# Substitutions in an antibody against a TFIIB cyclin-like domain protein

The target is the transcription factor TFIIB cyclin-like domain-containing protein from an unclassified Thermoproteus.

Target sequence: MDAPGYILNTSIKVLESIDKRKIQGKNPRVVAGTIFYLVSNRYGLSYDKNNIAKRLNISKLSIRDTAVYLKKICKELR

Starting antibody Fv, with heavy and light chains each numbered sequentially: VH: EVQLQQPGPVLVKPGPSVKISCKASGFTSKNAKYHWVKQSHGKSLEWIGLVDTANGKTYYNQQFKGKATLTVDTSSSTAYMDLNSLTSEDSAVYYCTRWNYGLMLLVVWGTGTTVTVSS VL: QIVLTQSPALMAASPGEKVTITCSVSSSNPLALYHWYQQKSETSPKPWIYGTSNLYSGVPVRFSGSGSGTSYSLTISSMEAEDAATYYCQQDDGRLSTFGGGTKLEIK

Modelled complex:
């Protein structure tokens, strides 16, 4: 398993650890992409918000705003 | 071939400091995370901290804050650990090791530097 | 501060015997990665199992790793003399890292 695979698996674990009621109604693609962005940066894999936004067809602003929110509700992402 | 070169054994007196080098060679990426690990004779591995060359950030085990200072000279691909206020409890083998971003794992280890602090 | 508790600290196994070494983590962290290192006397640690269950290059297939949450294990399906070593588990959360206390495995 390589680094992208590890980041994906870790991102899934982080997503599963979050109270689903606190992310209910949010775009699942934005939540998943934001977790991937935060986890990859944590490990020094500098995936750019622009790249993630393009690959997932979501806005860079959505990732930024969702990152602020997720850090508030999930200590491990801080 | 990739390697991390550390100095051989050092014998020092209590009180002053010692600076241990870790020279990286054979690596193609300039960005690196260097970790440092202590092992007292016959004891377990203790993580000291890391330095990340991409952003200059360091993270320390709380037990080693104030004891160890981690730096890097990117121009010479050399990481350094400075141990201050030496006591006999600092006598140990000190390893440097380099994070492998592809495997997200400490793959390459130095051979270790034995520090002996004697009265 | 995270504590990794390895059990047992010391054990011996006969050739062919199944060996299981455990690593308990004081609290779960979904961000963290868990690795195992092998160390023989007077040498640097070697990566052995990474990301919980992946064998590092050259590690015999009789080794396996498993675990989730706060409980992780290294298993040798059939002990060989060359497997006598100290094994360390490690947690890495991208910023901080912690080693377990080690398990010294001897051959009977």
């Amino acid at each position: 398993m390589d680094a992208p695979g590890y980041i994906l698996n870790t991102s899934i674990k982080v997503l599963e650890s979050i109270d689903k009621r606190k992310i209910q109604g949010k775009n699942p693609r934005v939540v998943a992409g934001t977790i991937f962005y935060l986890v990859s940066n944590r490990y020094g894999l500098s995936y750019d918000k622009n790249n993630i936004a393009k690959r997932l067809n979501i806005s860079k602003l959505s990732i930024r705003d969702t990152a602020v929110y997720l850090k508030k509700i999930c200590k491990e992402l801080r | 071939e990739v390697q991390l070169q550390q100095p051989g054994p050092v014998l020092v007196k209590p009180g002053p400091s010692v600076k241990i080098s870790c020279k990286a060679s054979g690596f193609t990426s300039k960005n690196a995370k260097y970790h440092w690990v202590k092992q007292s004779h016959g004891k377990s591995l203790e993580w000291i901290g890391l330095v990340d060359t991409a952003n200059g950030k360091t993270y320390y085990n709380q037990q080693f804050k104030g004891k160890a200072t981690l730096t890097v000279d990117t121009s010479s691909s050399t990481a350094y650990m400075d141990l201050n206020s030496l006591t006999s409890e600092d006598s140990a083998v000190y390893y440097c090791t380099r994070w492998n971003y592809g495997l997200m794992l400490l793959v390459v280890w130095g051979t270790g530097t034995t520090v002996t602090v004697s009265s | 501060q995270i504590v990794l508790t390895q059990s047992p600290a010391l054990m011996a196994a006969s050739p062919g015997e199944k060996v299981t070494i455990t690593c308990s983590v004081s609290s779960s962290n979904p961000l963290a990665l868990y690795h195992w290192y092998q160390q023989k006397s007077e040498t640097s640690p070697k990566p052995w199992i990474y990301g919980t269950s992946n064998l590092y290059s050259g590690v015999p297939v009789r080794f396996s790793g498993s675990g989730s949450g706060t409980s992780y294990s290294l298993t040798i399906s059939s002990m060989e003399a060359e497997d006598a070593a100290t094994y360390y588990c490690q947690q890495d959360d991208g910023r901080l890292s912690t080693f377990g206390g080690g398990t010294k495995l001897e051959i009977k």

All structures and binding effects described here come from computation, and none has been measured.

## Design 1

Carrying heavy tyrosine 101 to phenylalanine, the antibody is predicted to bind about as well as the starting design. In CDR-H3, tyrosine rests against target Gly44 and Leu45, while phenylalanine keeps only the Gly44 contact. The hydroxyl therefore seems to contribute little. The starting design remains the running best.

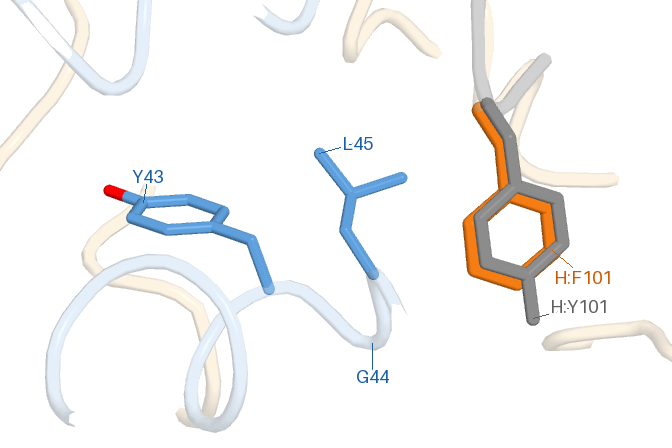
Heavy tyrosine 101 to phenylalanine, with the old side chain in gray, the new one in orange and target Tyr43, Gly44 and Leu45 in blue. The close-ups each come from a single predicted structure, whose polar contacts are dashed; the text counts only contacts that most of the models share.

## Design 2

The model suggests that heavy glycine 102 to alanine leaves affinity about where it is. Both versions of this CDR-H3 residue form a backbone-to-backbone hydrogen bond with target Ala3. That bond needs no side chain, and the added methyl apparently fits without helping. The running best keeps glycine.

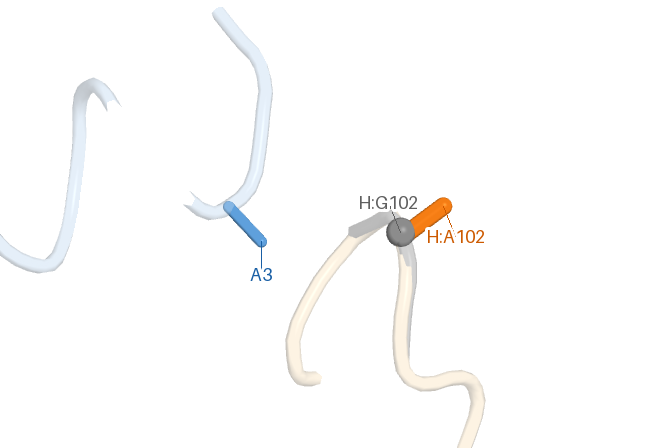
Heavy glycine 102 to alanine, beside target Ala3.

## Design 3

Following light leucine 31 to phenylalanine and light glycine 94 to phenylalanine, predicted binding is greatly reduced. In CDR-L1, Leu31 nestles among target Val14, Val39, Arg42, Glu76 and Leu77, and its backbone hydrogen-bonds to target Tyr43. Gly94 in CDR-L3 only grazes target Arg42 and Tyr43.

The variant cannot be placed reliably on the target, so its contacts are unknown. Either rigid ring might crowd the site, and neither is kept.

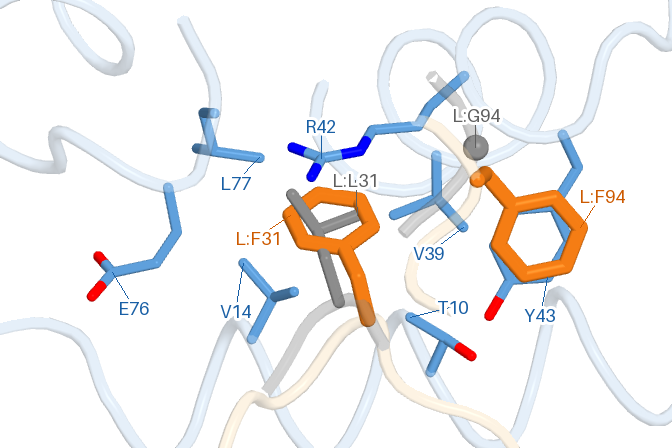
Light leucine 31 and glycine 94, each changed to phenylalanine, with target residues including Val14, Val39, Arg42 and Tyr43.

## Design 4

The predicted effect of light glycine 51 to aspartate on binding is detrimental. This CDR-L2 position only brushes target Tyr6, before and after. Elsewhere, light Asn54 loses its hydrogen bond to that tyrosine, and heavy Gly102 and Met104 lose their contacts with target Ala3. Adding a side chain may shift how the loops sit on the target, and the running best stands.

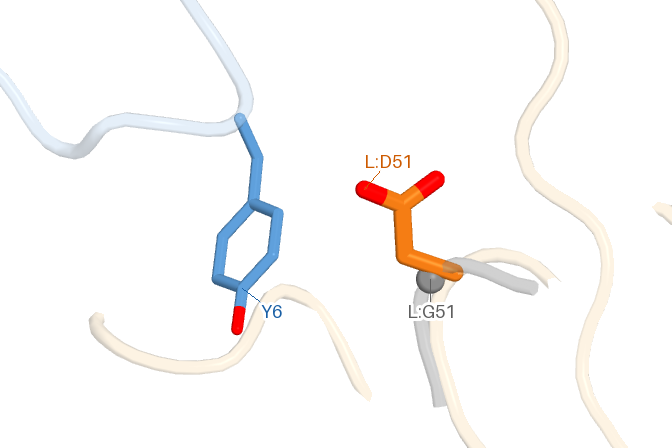
Light glycine 51 to aspartate, near target Tyr6.

## Design 5

Carrying heavy methionine 104 to histidine and light proline 30 to leucine, the antibody is expected to bind more weakly than the running best. Flexible Met104 in CDR-H3 reaches target Ala3, Tyr6, Ile7 and Tyr43, whereas the more polar histidine meets only the tyrosines. Pro30 in CDR-L1 lies against target Lys13, Val14, Ser17 and Glu76, of which leucine retains only Glu76.

Other contacts rearrange, and heavy Gly102 loses its bond to target Ala3. Both substitutions give up packing, so either could be responsible. Both are dropped.

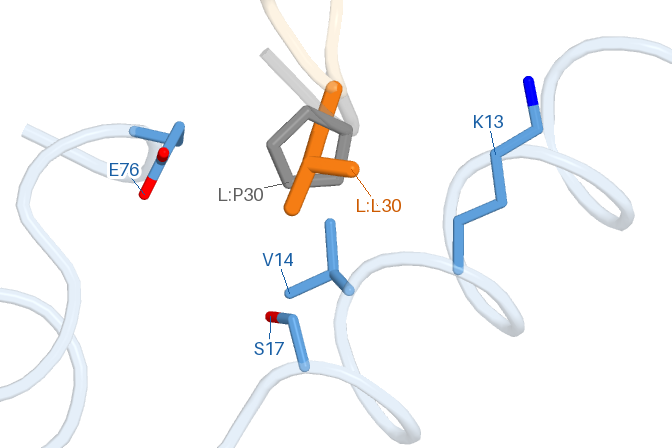
Light proline 30 to leucine, with target Lys13, Val14, Ser17 and Glu76.

## Design 6

The model suggests that heavy lysine 33 to isoleucine, together with heavy tryptophan 99 to phenylalanine, leaves affinity lower than before. Position 33 in CDR-H1 makes only glancing contact with target Tyr43 in either form. In CDR-H3, Trp99 leans on that tyrosine, which the smaller phenylalanine hardly reaches. The pair removes both a charge and some aromatic surface, and this design cannot separate their effects. Neither is retained.

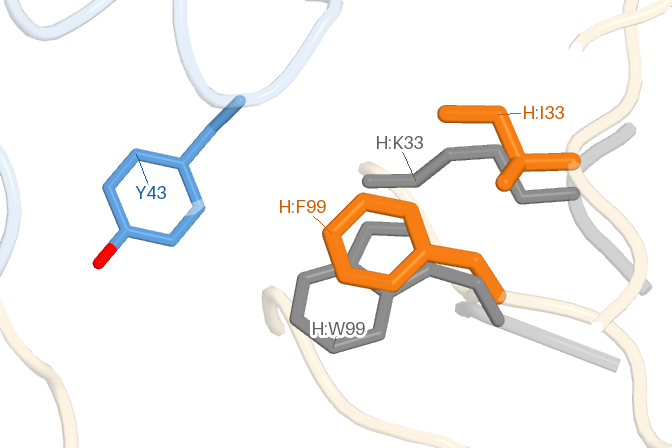
Heavy tryptophan 99 to phenylalanine and heavy lysine 33 to isoleucine, around target Tyr43.

## Design 7

Following light proline 30 to glycine and light aspartate 93 to leucine, computed binding is reduced. Glycine forms a backbone hydrogen bond to target Glu76 but gives up proline's packing against the target helix. In CDR-L3, Asp93 holds target Arg42 through a salt bridge and a backbone hydrogen bond, and both vanish with the uncharged leucine.

New contacts elsewhere, including a hydrogen bond from heavy Lys33, apparently fail to offset these losses and others at target Tyr6 and Ile7. The running best is unchanged.

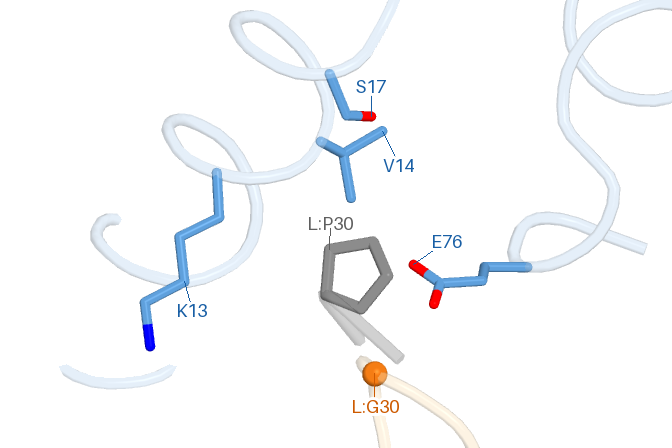
Light proline 30 to glycine, with target Lys13, Val14, Ser17 and Glu76.

## Design 8

The modelled effect of light glycine 51 to threonine on binding is unfavorable. Threonine finds no lasting target contact, and the same contacts with target Ala3 and Tyr6 disappear as with aspartate. Since a neutral and a charged residue behave alike, the likelier problem is added bulk or the loss of glycine's backbone freedom. Glycine stays.

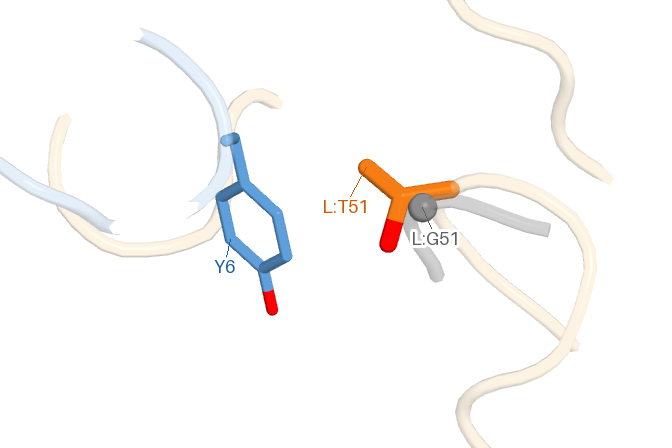
Light glycine 51 to threonine, near target Tyr6.

## Design 9

Carrying heavy glycine 102 to isoleucine and light asparagine 29 to proline, the antibody is predicted to be a weaker binder than the running best. Isoleucine loses the backbone bond to target Ala3. Proline, in CDR-L1, settles against target Glu76, which asparagine only skims, while light Pro30 loses target Ser17.

Heavy Trp99 and Met104 gain contacts, but the pair is discarded. Branched isoleucine may distort a loop that tolerates alanine, although the new proline could share the blame.

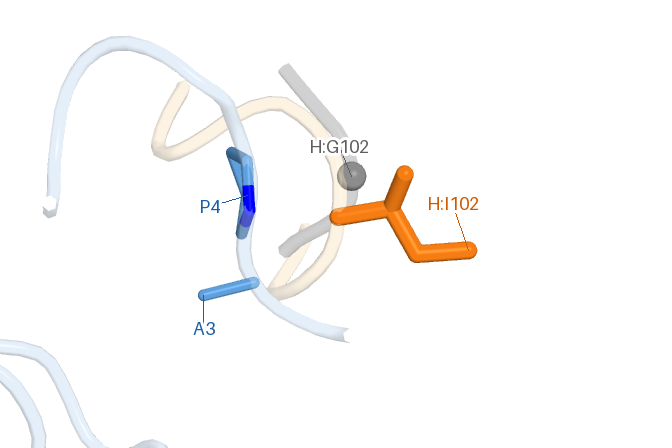
Heavy glycine 102 to isoleucine, with target Ala3 and Pro4.

## Design 10

The model suggests that heavy tryptophan 99 to phenylalanine alone leaves affinity essentially unchanged. Its packing against target Tyr43 fades and heavy Met104 loses target Ile7, but heavy Lys33 gains a hydrogen bond to the target Tyr43 backbone. Isoleucine's side chain cannot donate such a bond, which suggests that design 6 suffers from losing the lysine, alone or in combination. The running best keeps tryptophan.

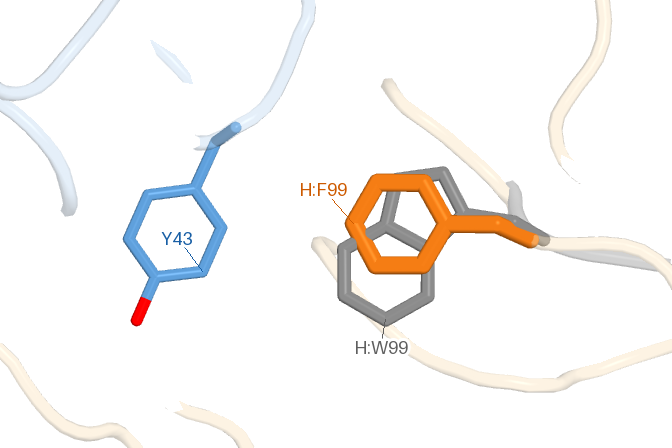
Heavy tryptophan 99 to phenylalanine, beside target Tyr43.

## Design 11

Following light asparagine 29 to tyrosine and light leucine 96 to alanine, predicted binding is enhanced. Their own contacts do not explain this: position 29 still only skims target Glu76, and position 96 in CDR-L3 has no persistent target contact in either form.

Elsewhere, heavy Lys33 bonds to the target Tyr43 backbone, heavy Met104 reaches target Leu45 and light Leu33 meets target Tyr6, while light Pro30 loses target Ser17. The benefit may come from loops settling differently and cannot be assigned to either substitution. Both enter the new running best.

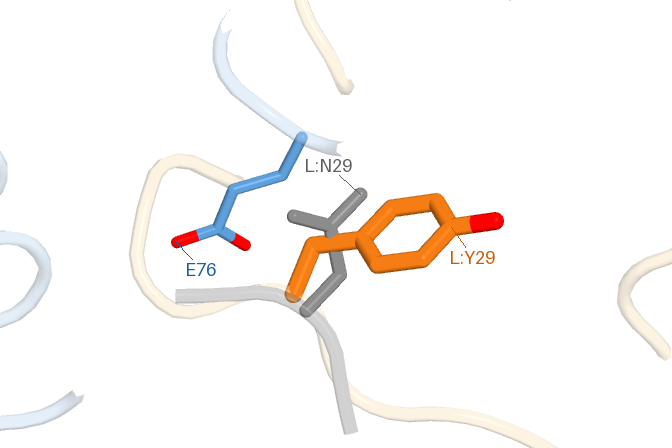
Light asparagine 29 to tyrosine, near target Glu76.

## Design 12

The computed effect of light tyrosine 29 to leucine on binding is favorable. Leucine fits against target Glu76, which tyrosine scarcely meets. Glutamate has nonpolar carbons beneath its charged tip, and a compact aliphatic side chain may reach them more easily than a large ring. This design becomes the running best.

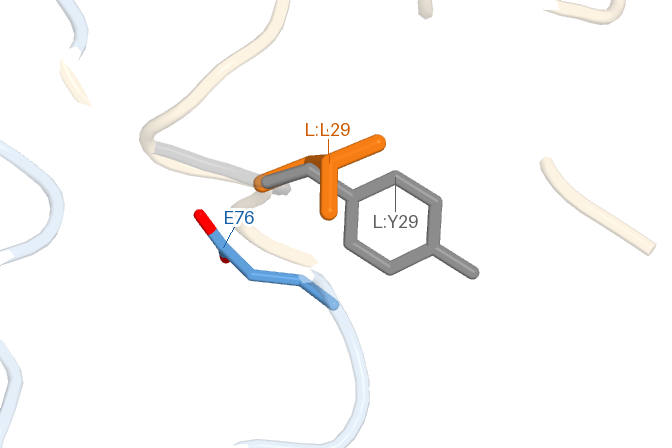
Light tyrosine 29 to leucine, near target Glu76.

## Design 13

Carrying light leucine 31 to glutamate and light aspartate 93 to asparagine, the antibody is expected to bind far more weakly than the running best. Beforehand, light Leu31 lies against target Arg42 and Glu76, with backbone bonds to target Tyr43 and Glu76, and light Asp93 pairs with that arginine.

No dependable bound structure emerges for the variant. Glutamate plausibly brings charge into a partly hydrophobic site, while asparagine cannot maintain the salt bridge. Neither is kept.

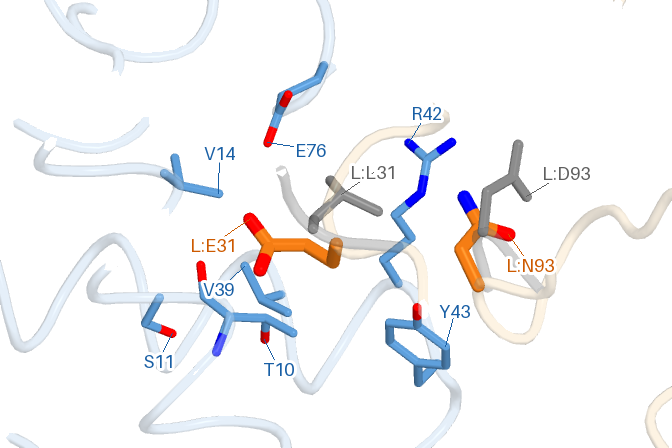
Light leucine 31 to glutamate and light aspartate 93 to asparagine, overlaid on the earlier design's pose, with target residues including Val14, Arg42, Tyr43 and Glu76.

## Design 14

The model suggests that light leucine 31 to aspartate leaves affinity far lower than before. Again the antibody has no reliable placement, this time from replacing leucine alone. Aspartate probably sacrifices nonpolar packing and sets a negative charge near target Glu76. Since the design with phenylalanine here also fares badly, shape may matter as well as hydrophobicity. Leucine stays.

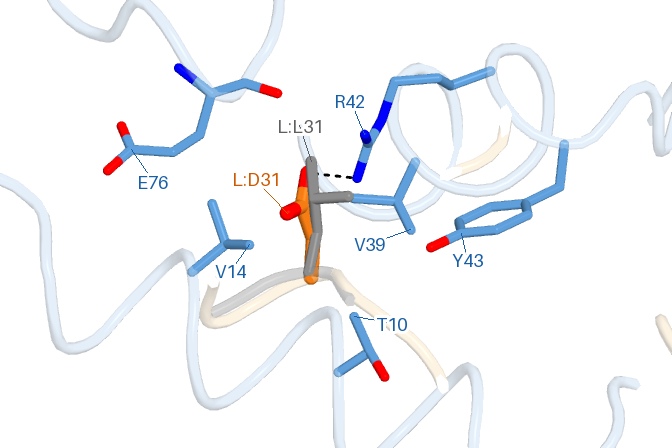
Light leucine 31 to aspartate, with target Thr10, Val14, Val39, Arg42, Tyr43 and Glu76.

## Design 15

Following heavy leucine 103 to proline, modelled binding is enhanced. This CDR-H3 position hardly engages the target: leucine brushes target Met1 and Tyr6, and proline brushes target Pro4 and Tyr6.

The changes lie around it. Heavy Lys33 moves its hydrogen bond from the backbone of target Tyr43 to that of target Arg42. Heavy Lys33 and Tyr101 now press against target Tyr43 in place of heavy Trp99, and heavy Gly102 loses its bond to target Ala3. Proline restricts the backbone and may hold the loop in a better-fitting shape. It is carried forward.

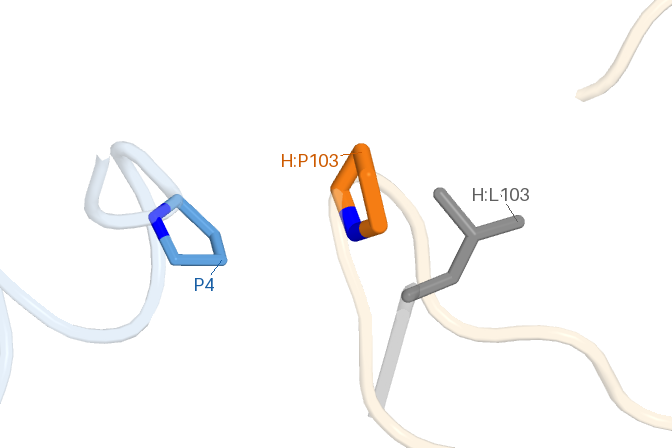
Heavy leucine 103 to proline, near target Pro4, with the old binder overlaid on the new pose.

## The resulting antibody

Design 15 is the best overall, with a confidently modelled interface and much better predicted binding than the start. It carries light asparagine 29 to leucine, light leucine 96 to alanine and heavy leucine 103 to proline.

Final sequence: VH: EVQLQQPGPVLVKPGPSVKISCKASGFTSKNAKYHWVKQSHGKSLEWIGLVDTANGKTYYNQQFKGKATLTVDTSSSTAYMDLNSLTSEDSAVYYCTRWNYGPMLLVVWGTGTTVTVSS VL: QIVLTQSPALMAASPGEKVTITCSVSSSLPLALYHWYQQKSETSPKPWIYGTSNLYSGVPVRFSGSGSGTSYSLTISSMEAEDAATYYCQQDDGRASTFGGGTKLEIK

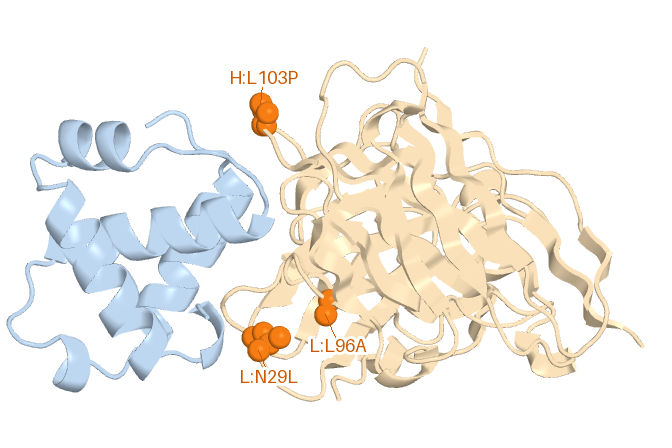
The whole final complex, with the target in pale blue, the binder in pale orange and side chains that differ from the start as orange spheres.

## What this target wants

The predictions favor compact nonpolar residues in CDR-L1. Light Leu31 sits among target Val14, Val39, Arg42, Tyr43 and Glu76, light Pro30 lies along the helix bearing target Lys13 and Ser17, and leucine does best at light 29. Polar contacts surround this patch: acidic light Asp93 pairs with target Arg42, the light Asp92 backbone bonds to target Tyr43, and heavy Lys33 and light Arg95 donate hydrogen bonds to the target backbone.

The target's tyrosines favor aromatic or aliphatic partners, with heavy Tyr101 on Tyr43, light Tyr50 and heavy Leu105 on Tyr6, and light Leu33 on both. Positions with little direct contact also count, favoring glycine at light 51, proline at heavy 103 and possibly alanine at light 96.

The predictions argue most strongly against an acidic residue at light 31, and also against adding a side chain at light 51. With less certainty, because the substitutions come in pairs, they discourage aromatic rings at light 31 or 94, bulk at heavy 102, and replacing light Pro30, light Asp93, heavy Lys33 or heavy Met104.